# Nanobody mutants against a DUF1858 domain-containing protein from Desulfobacterales

Target sequence: MNSIKQNDITPDMTVLDIIGKYRETEAVFKRYDAAAGECICCNALFETVKEISEKYEIDLQEILRDLHSAISGPG

Starting nanobody, numbered sequentially along the chain: QVQLQESGGGSVQPGGSLTLSCAASGYTDSIRSMGWFRQAPGKENEGVAAISFLYDFATYADSVKGRFTISRDNAKDTVYLRMNSLKPEDTAIYYCASDSVDRVLRRRTRYWGQGTQVTVSS

Here is the predicted structure of the unmutated complex.
């Protein structure tokens, strides 16, 4: 399937495209809304994961790990 | 270059409905996604709904889920925002935006329309 080849989500993908490819990642972004101080899925849809990491001071590797964990499913 | 033109705004009473349209022209093959943003008086611009062309996926701000629907007509490079159960809080200028990729320069560019006013009041 795709759980063990998990570089499908890259820093250069936009929030919208990640959620479009993997619907369950929306919940990951929602968990980061508190850290961001605003709704990421409202205000950053066209921004990349790298860009929101810089804008909201979110650890890039941490959010990428959470996004990949969400799409690995069988856990 | 991509040009975006909104239409369909107007005034309605609470509980009413409107449908906004955004027609894209120019280098429309470069468009990867389109969406609607809005700005109410004295507030920051906020995303309302967006649709990914690549994944054919639509998403919404929590405040409009269940009331608004974004859709596209691929043959016309047009997206629509169907707004039902409108509330005074939905009053804003609504802007269409596109996220476009220049394949030669590998650069993302966001294009904006001029905006269309939606007013919900008694």
């Amino acid at each position: 399937m795709n759980s063990i080849k998990q570089n499908d989500i890259t820093p250069d993908m936009t929030v919208l495209d990640i959620i479009g490819k993997y619907r369950e990642t929306e919940a990951v972004f929602k968990r980061y809304d508190a850290a961001a101080g605003e709704c990421i899925c409202c205000n950053a849809l066209f921004e990349t994961v790298k860009e929101i990491s810089e804008k909201y001071e979110i650890d890039l590797q941490e959010i990428l790990r959470d996004l990949h964990s969400a799409i690995s499913g069988p856990g | 270059q991509v040009q975006l033109q909104e239409s369909g705004g107007g005034s309605v009473q609470p509980g009413g409905s409107l449908t906004l349209s955004c027609a894209a022209s120019g280098y429309t093959d470069s468009i990867r996604s389109m969406g609607w943003f809005r700005q109410a008086p004295g507030k920051e611009n906020e995303g309302v709904a967006a649709i990914s062309f690549l994944y054919d996926f639509a998403t919404y701000a929590d405040s409009v889920k269940g009331r608004f629907t974004i859709s596209r007509d691929n043959a016309k490079d047009t997206v629509y925002l169907r707004m039902n159960s409108l509330k005074p809080e939905d009053t804003a200028i609504y802007y269409c935006a596109s996220d476009s990729v220049d394949r030669v320069l590998r650069r993302r560019t966001r294009y904006w329309g001029q905006g269309t006013q939606v007013t919900v009041s008694s």

Everything said here about structures and binding comes from computational prediction, not from measurement.

Mutant 1. G35E, in CDR1, comes out ahead of the starting design in the prediction. Gly35 only grazes the target's Phe46, whereas Glu35 lies against both Leu45 and Phe46, so the gain may come from filling space beside these hydrophobic residues. The binder's Thr59 also picks up target Ile19. In exchange, its Phe37 leaves Phe46, and its Gly47 and Ser52 lose hydrogen bonds to target Cys42 and Asp17, respectively. G35E is carried forward as the baseline.

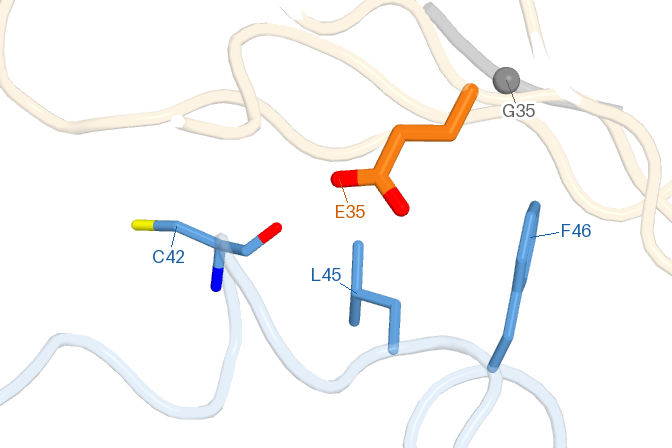
G35E, with the old residue in gray, the new one in orange and the target's Cys42, Leu45 and Phe46 in blue. Throughout, dashed lines are the polar contacts of just the one model drawn; a bond that most other predictions lack is treated as absent in the text.

Mutant 2. Y55V, in CDR2, is much less likely to bind than the baseline, by the model. Tyr55 rests against Asp17, Gly20 and Lys21 on a target helix. Glycine leaves a flat patch on a helix that suits an aromatic ring, and a short, branched valine probably cannot cover it. The mutant cannot be placed reliably on the target.

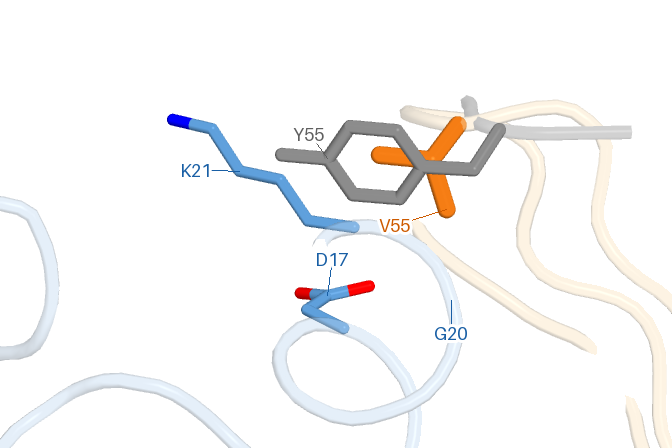
Y55V beside target Asp17, Gly20 and Lys21.

Mutant 3. D99L, in CDR3, is predicted to be strongly deleterious. Asp99 touches the target's Phe46 in the baseline, and with leucine there the model finds no dependable binding arrangement. A hydrophobic side chain would seem a natural partner for phenylalanine, so the contacts do not explain this result.

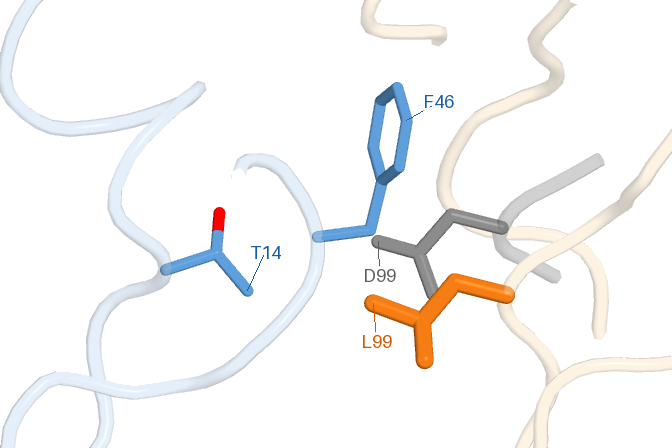
D99L with target Thr14 and Phe46.

Mutant 4. With Y55R, the design falls far behind the baseline in the prediction. Arginine could in principle pair with the target's Asp17, but it also brings a positive charge toward Lys21 and replaces the ring over Gly20 with a flexible chain. No reliable complex emerges, which suggests that length alone does not substitute for tyrosine.

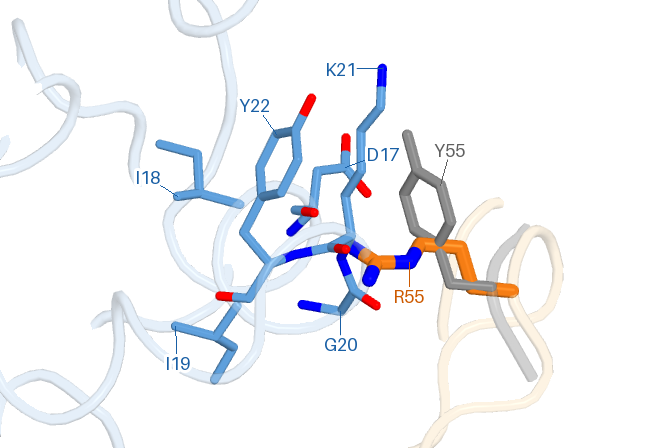
Y55R laid onto the baseline's pose, next to the target stretch from Asp17 to Tyr22.

Mutant 5. T59K, in CDR2, makes binding much less likely, by the model. Thr59 sits against the target's Ile19 and Leu45, and the mutant's position on the target is uncertain. Lysine is probably too long for this hydrophobic spot, and its charge would be costly to bury.

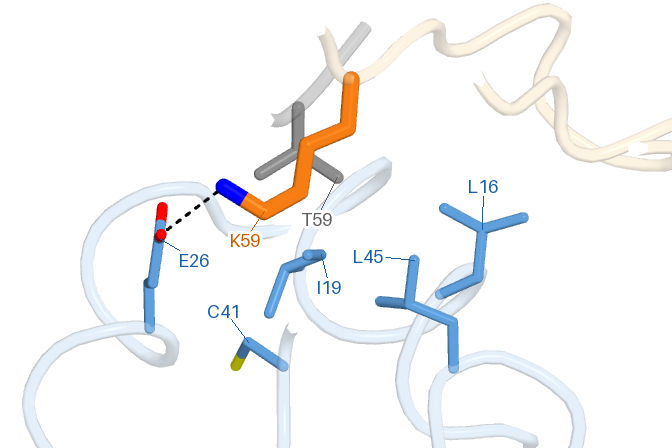
T59K among target Leu16, Ile19, Glu26, Cys41 and Leu45.

Mutant 6. The CDR3 mutation R110E comes out far behind in the prediction. Arg110 leans on the target's Phe46 and forms a salt bridge with its Glu47. Glu110 keeps the Phe46 contact but loses the bridge, and placing one acid near another is a plausible source of the penalty. Elsewhere, binder Thr59 loses target Ile19, and binder Asp62 loses its salt bridge to target Lys30.

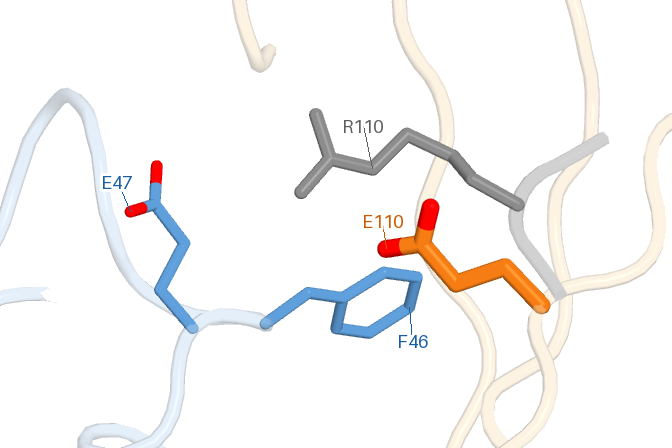
R110E near target Phe46 and Glu47.

Mutant 7. A50L in CDR2 and R110S in CDR3 are together predicted to be strongly deleterious. Ala50 lightly brushes the target's Leu16 and Leu45, and leucine may need more room than that gap offers. Serine cannot reproduce the salt bridge from Arg110 to target Glu47 and has less surface to offer Phe46. The complex is too uncertain to interpret, and the blame cannot be divided between the two mutations.

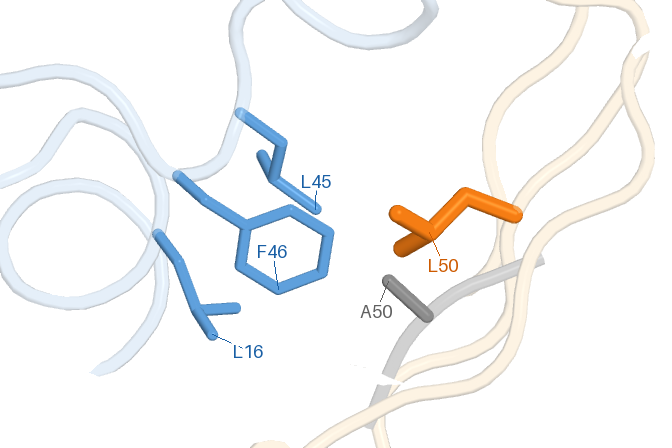
A50L with target Leu16, Leu45 and Phe46.

Mutant 8. F57L, in CDR2, leaves the nanobody much less likely to bind, by the model. Phe57 spans Leu16, Ile19, Gly20 and Arg23 of the target, and with leucine no convincing complex is predicted. Leucine is also hydrophobic, so the missing feature is probably the broad, flat ring that reaches across a turn of the helix.

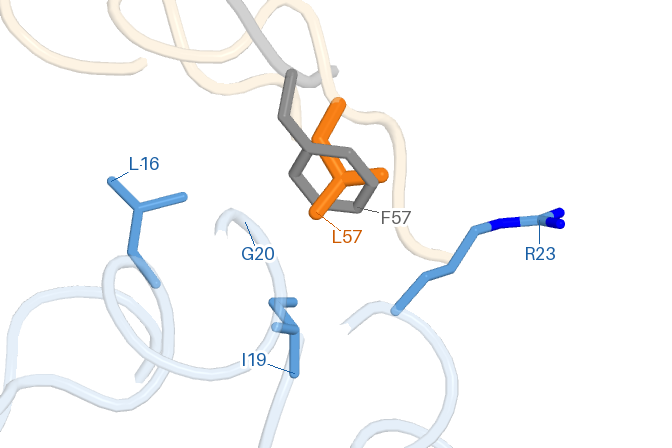
F57L facing target Leu16, Ile19, Gly20 and Arg23.

Mutant 9. A50I ends up far behind the baseline in the prediction. The light contact between Ala50 and the target's Leu16 and Leu45 looks like room for a larger hydrophobic residue, yet the isoleucine mutant has no trustworthy placement. This mutation is made alone, so it is more direct evidence than mutant 7 that position 50 has little space to spare.

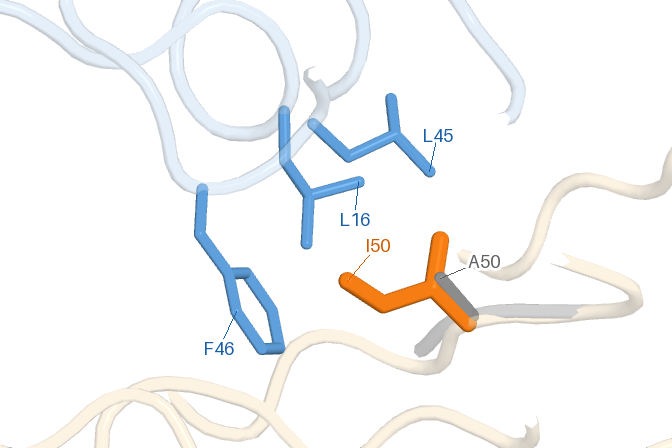
A50I laid onto the baseline's pose, with target Leu16, Leu45 and Phe46.

Mutant 10. Pairing Y55L with the CDR3 mutation R108W is predicted to be highly deleterious. Leucine removes the ring that covers target Asp17, Gly20 and Lys21. Arg108 donates a hydrogen bond to the backbone of target Phe46 and forms a salt bridge with Glu51, and a bulky, uncharged tryptophan cannot make that bridge. The model does not settle on a complex, and either mutation or both could be responsible.

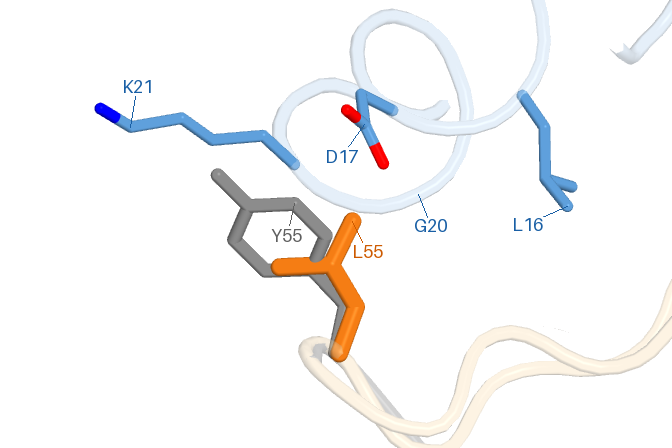
Y55L laid onto the baseline's pose, with target Leu16, Asp17, Gly20 and Lys21.

Mutant 11. By the model, F57N is far less likely to bind than the baseline. A small, polar asparagine is a poor match for the largely nonpolar surface that Phe57 covers at target Leu16, Ile19 and Gly20. As with leucine, there is no reliable placement, which again points to a need for the ring.

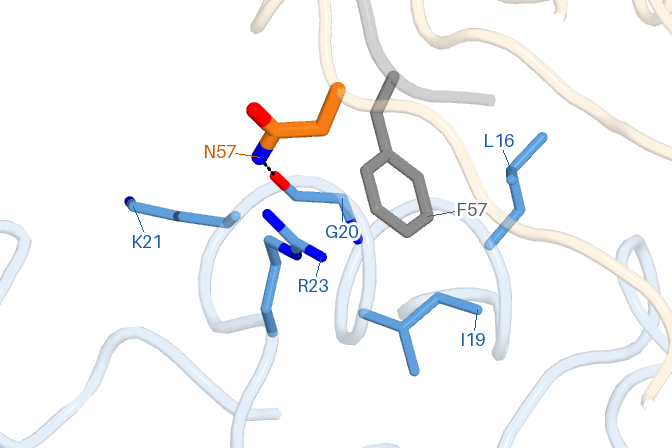
F57N alongside target Leu16, Ile19, Gly20, Lys21 and Arg23.

Mutant 12. Y55W comes out far behind in the prediction. Tryptophan keeps an aromatic surface for target Asp17, Gly20 and Lys21, but it is larger than tyrosine and lacks the hydroxyl, and the model cannot position this mutant with confidence. Together with the valine and arginine results, this suggests that the site depends on tyrosine's particular size and shape.

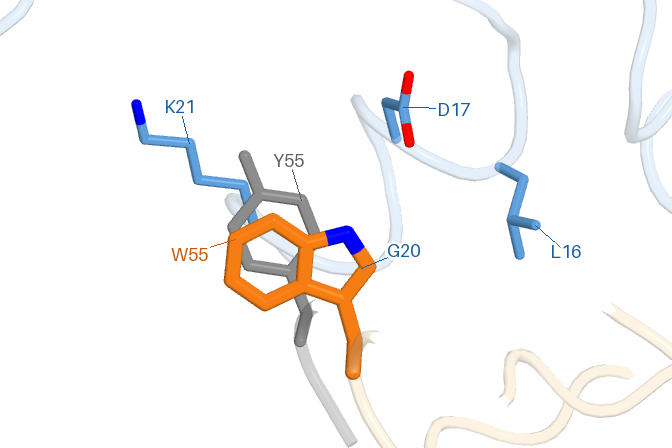
Y55W near target Leu16, Asp17, Gly20 and Lys21.

Mutant 13. R32H in CDR1, combined with F57Y, is predicted to be strongly deleterious. Arg32 forms a salt bridge with the target's Asp17, whereas His32 has no lasting contact with the target. Tyr57 keeps Ile19, Gly20 and Arg23, gives up Leu16 and adds a hydrogen bond to Glu26. The binder's Arg108 switches to Asp17, abandoning target Glu51 and the Phe46 backbone. This mutant alone cannot show which mutation does the damage.

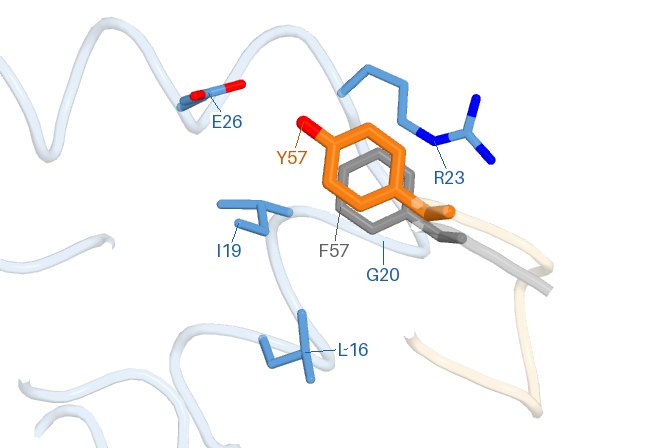
F57Y in the double mutant, with target Leu16, Ile19, Gly20, Arg23 and Glu26.

Mutant 14. F57Y on its own is predicted to be neutral, and the baseline stays as it is. The ring again meets target Ile19, Gly20 and Arg23. The new hydrogen bond to Glu26 may be offset by the loss of Leu16 and of the contact between binder Glu35 and target Leu45. Since tyrosine is tolerated, the setback in mutant 13 probably traces to R32H, either by itself or in combination.

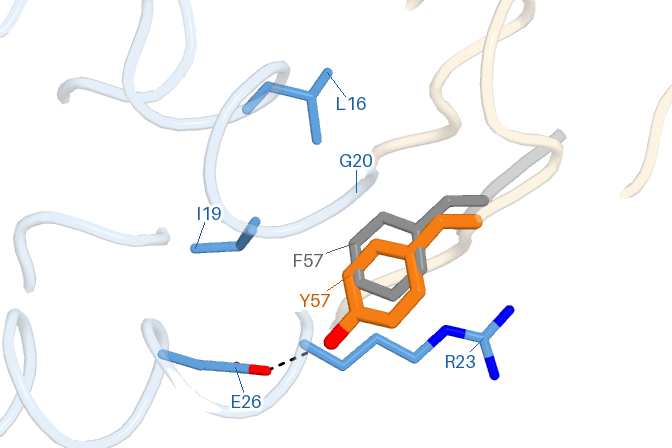
F57Y alone, with target Leu16, Ile19, Gly20, Arg23 and Glu26.

Mutant 15. R108Q drops far behind the baseline in the prediction. Gln108 lies against the target's Phe46 but makes neither the hydrogen bond to its backbone nor the salt bridge to Glu51, and binder Glu35 also loses target Leu45. Arginine's reach and positive charge appear to be what this position needs.

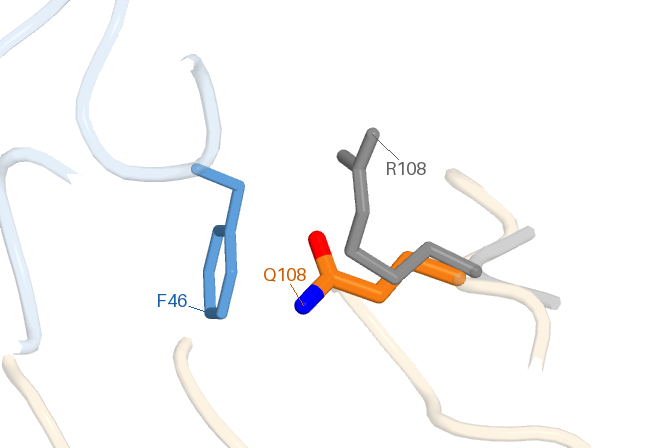
R108Q beside target Phe46, with the baseline binder laid onto the mutant's pose.

Mutant 16. D99E is less likely to bind, by the model, though the setback is smaller than with D99L. Glu99 touches the target's Phe46 just as Asp99 does, and the charge is unchanged. The extra methylene may fit less well, but the contacts show no clear cause.

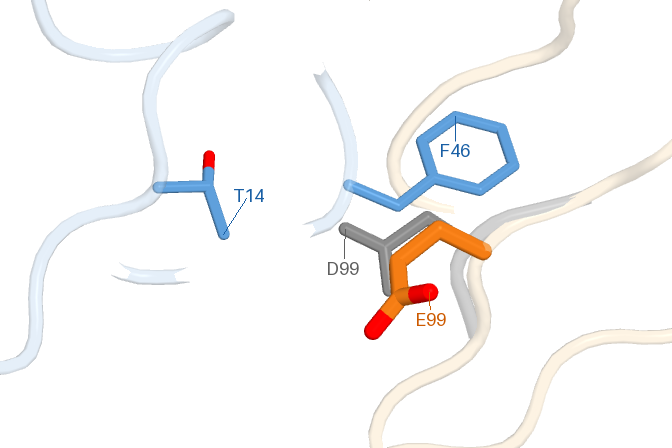
D99E with target Thr14 and Phe46.

Mutant 17. D99L together with R110T comes out far ahead of the baseline in the prediction. Leu99 and Thr110 both contact the target's Phe46, as the old residues did, and the salt bridge from position 110 to target Glu47 is gone. One reading is that Asp99 and Arg110 balance each other's charge, so changing only one leaves the other unpaired, while replacing both gives Phe46 a less polar surround. That would fit the results for D99L and R110E alone, although it does not account for D99E. R110T is never tested singly, so the credit belongs to the pair, and both mutations are kept.

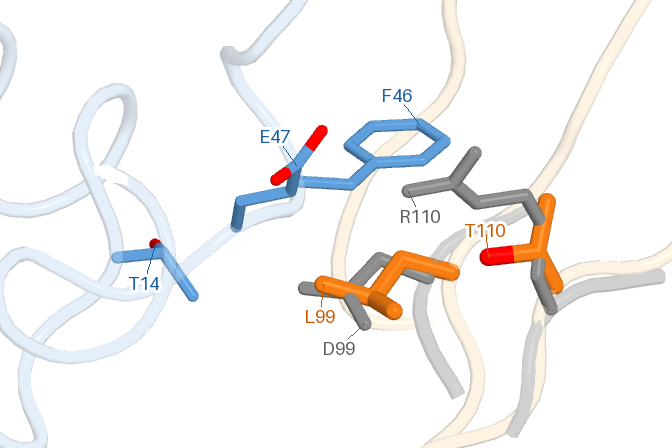
D99L and R110T with target Thr14, Phe46 and Glu47.

Mutant 17 is the best design overall. It carries G35E, D99L and R110T, has a confidently modelled interface and is predicted to be far more likely to bind than the starting nanobody.

Final sequence: QVQLQESGGGSVQPGGSLTLSCAASGYTDSIRSMEWFRQAPGKENEGVAAISFLYDFATYADSVKGRFTISRDNAKDTVYLRMNSLKPEDTAIYYCASLSVDRVLRRRTTYWGQGTQVTVSS

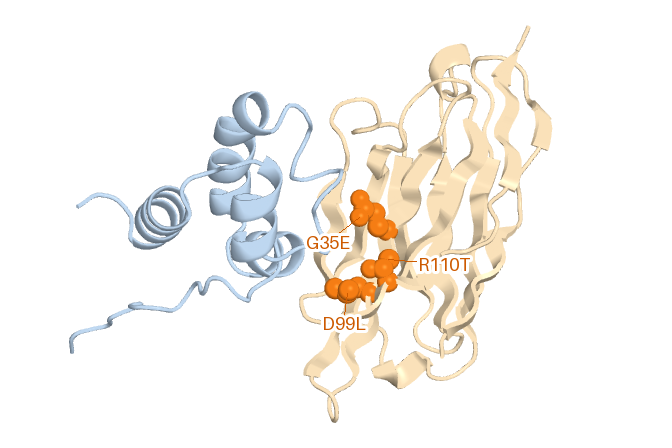
The whole final complex, with the target in pale blue, the binder in pale orange and the side chains that differ from the start as orange spheres.

The predictions favor a binder that covers two parts of this target. The first is the helical face from Leu16 to Arg23, which takes two aromatic rings from CDR2: tyrosine at position 55, and phenylalanine or tyrosine at 57. Nearby, the model prefers a small alanine at 50 and a compact threonine at 59, the latter against target Ile19 and Leu45.

The second is the loop around target Phe46. Here the predictions favor glutamate over glycine at binder position 35, leucine at 99 together with threonine at 110, and arginine at 108 to reach the Phe46 backbone and Glu51. In the framework, binder Asp62 forms a salt bridge with target Lys30, though it is never mutated. Binder Arg32 also seems worth keeping, even though its bridge to target Asp17 is not among the final contacts.

The changes to avoid, by the model, are replacing Tyr55, removing the ring at 57, adding bulk at 50, putting lysine at 59, removing the charge at 108 and placing an acid at 110. Positions 99 and 110 are best treated as a pair, since Leu99 is predicted to be deleterious with Arg110 and beneficial with Thr110.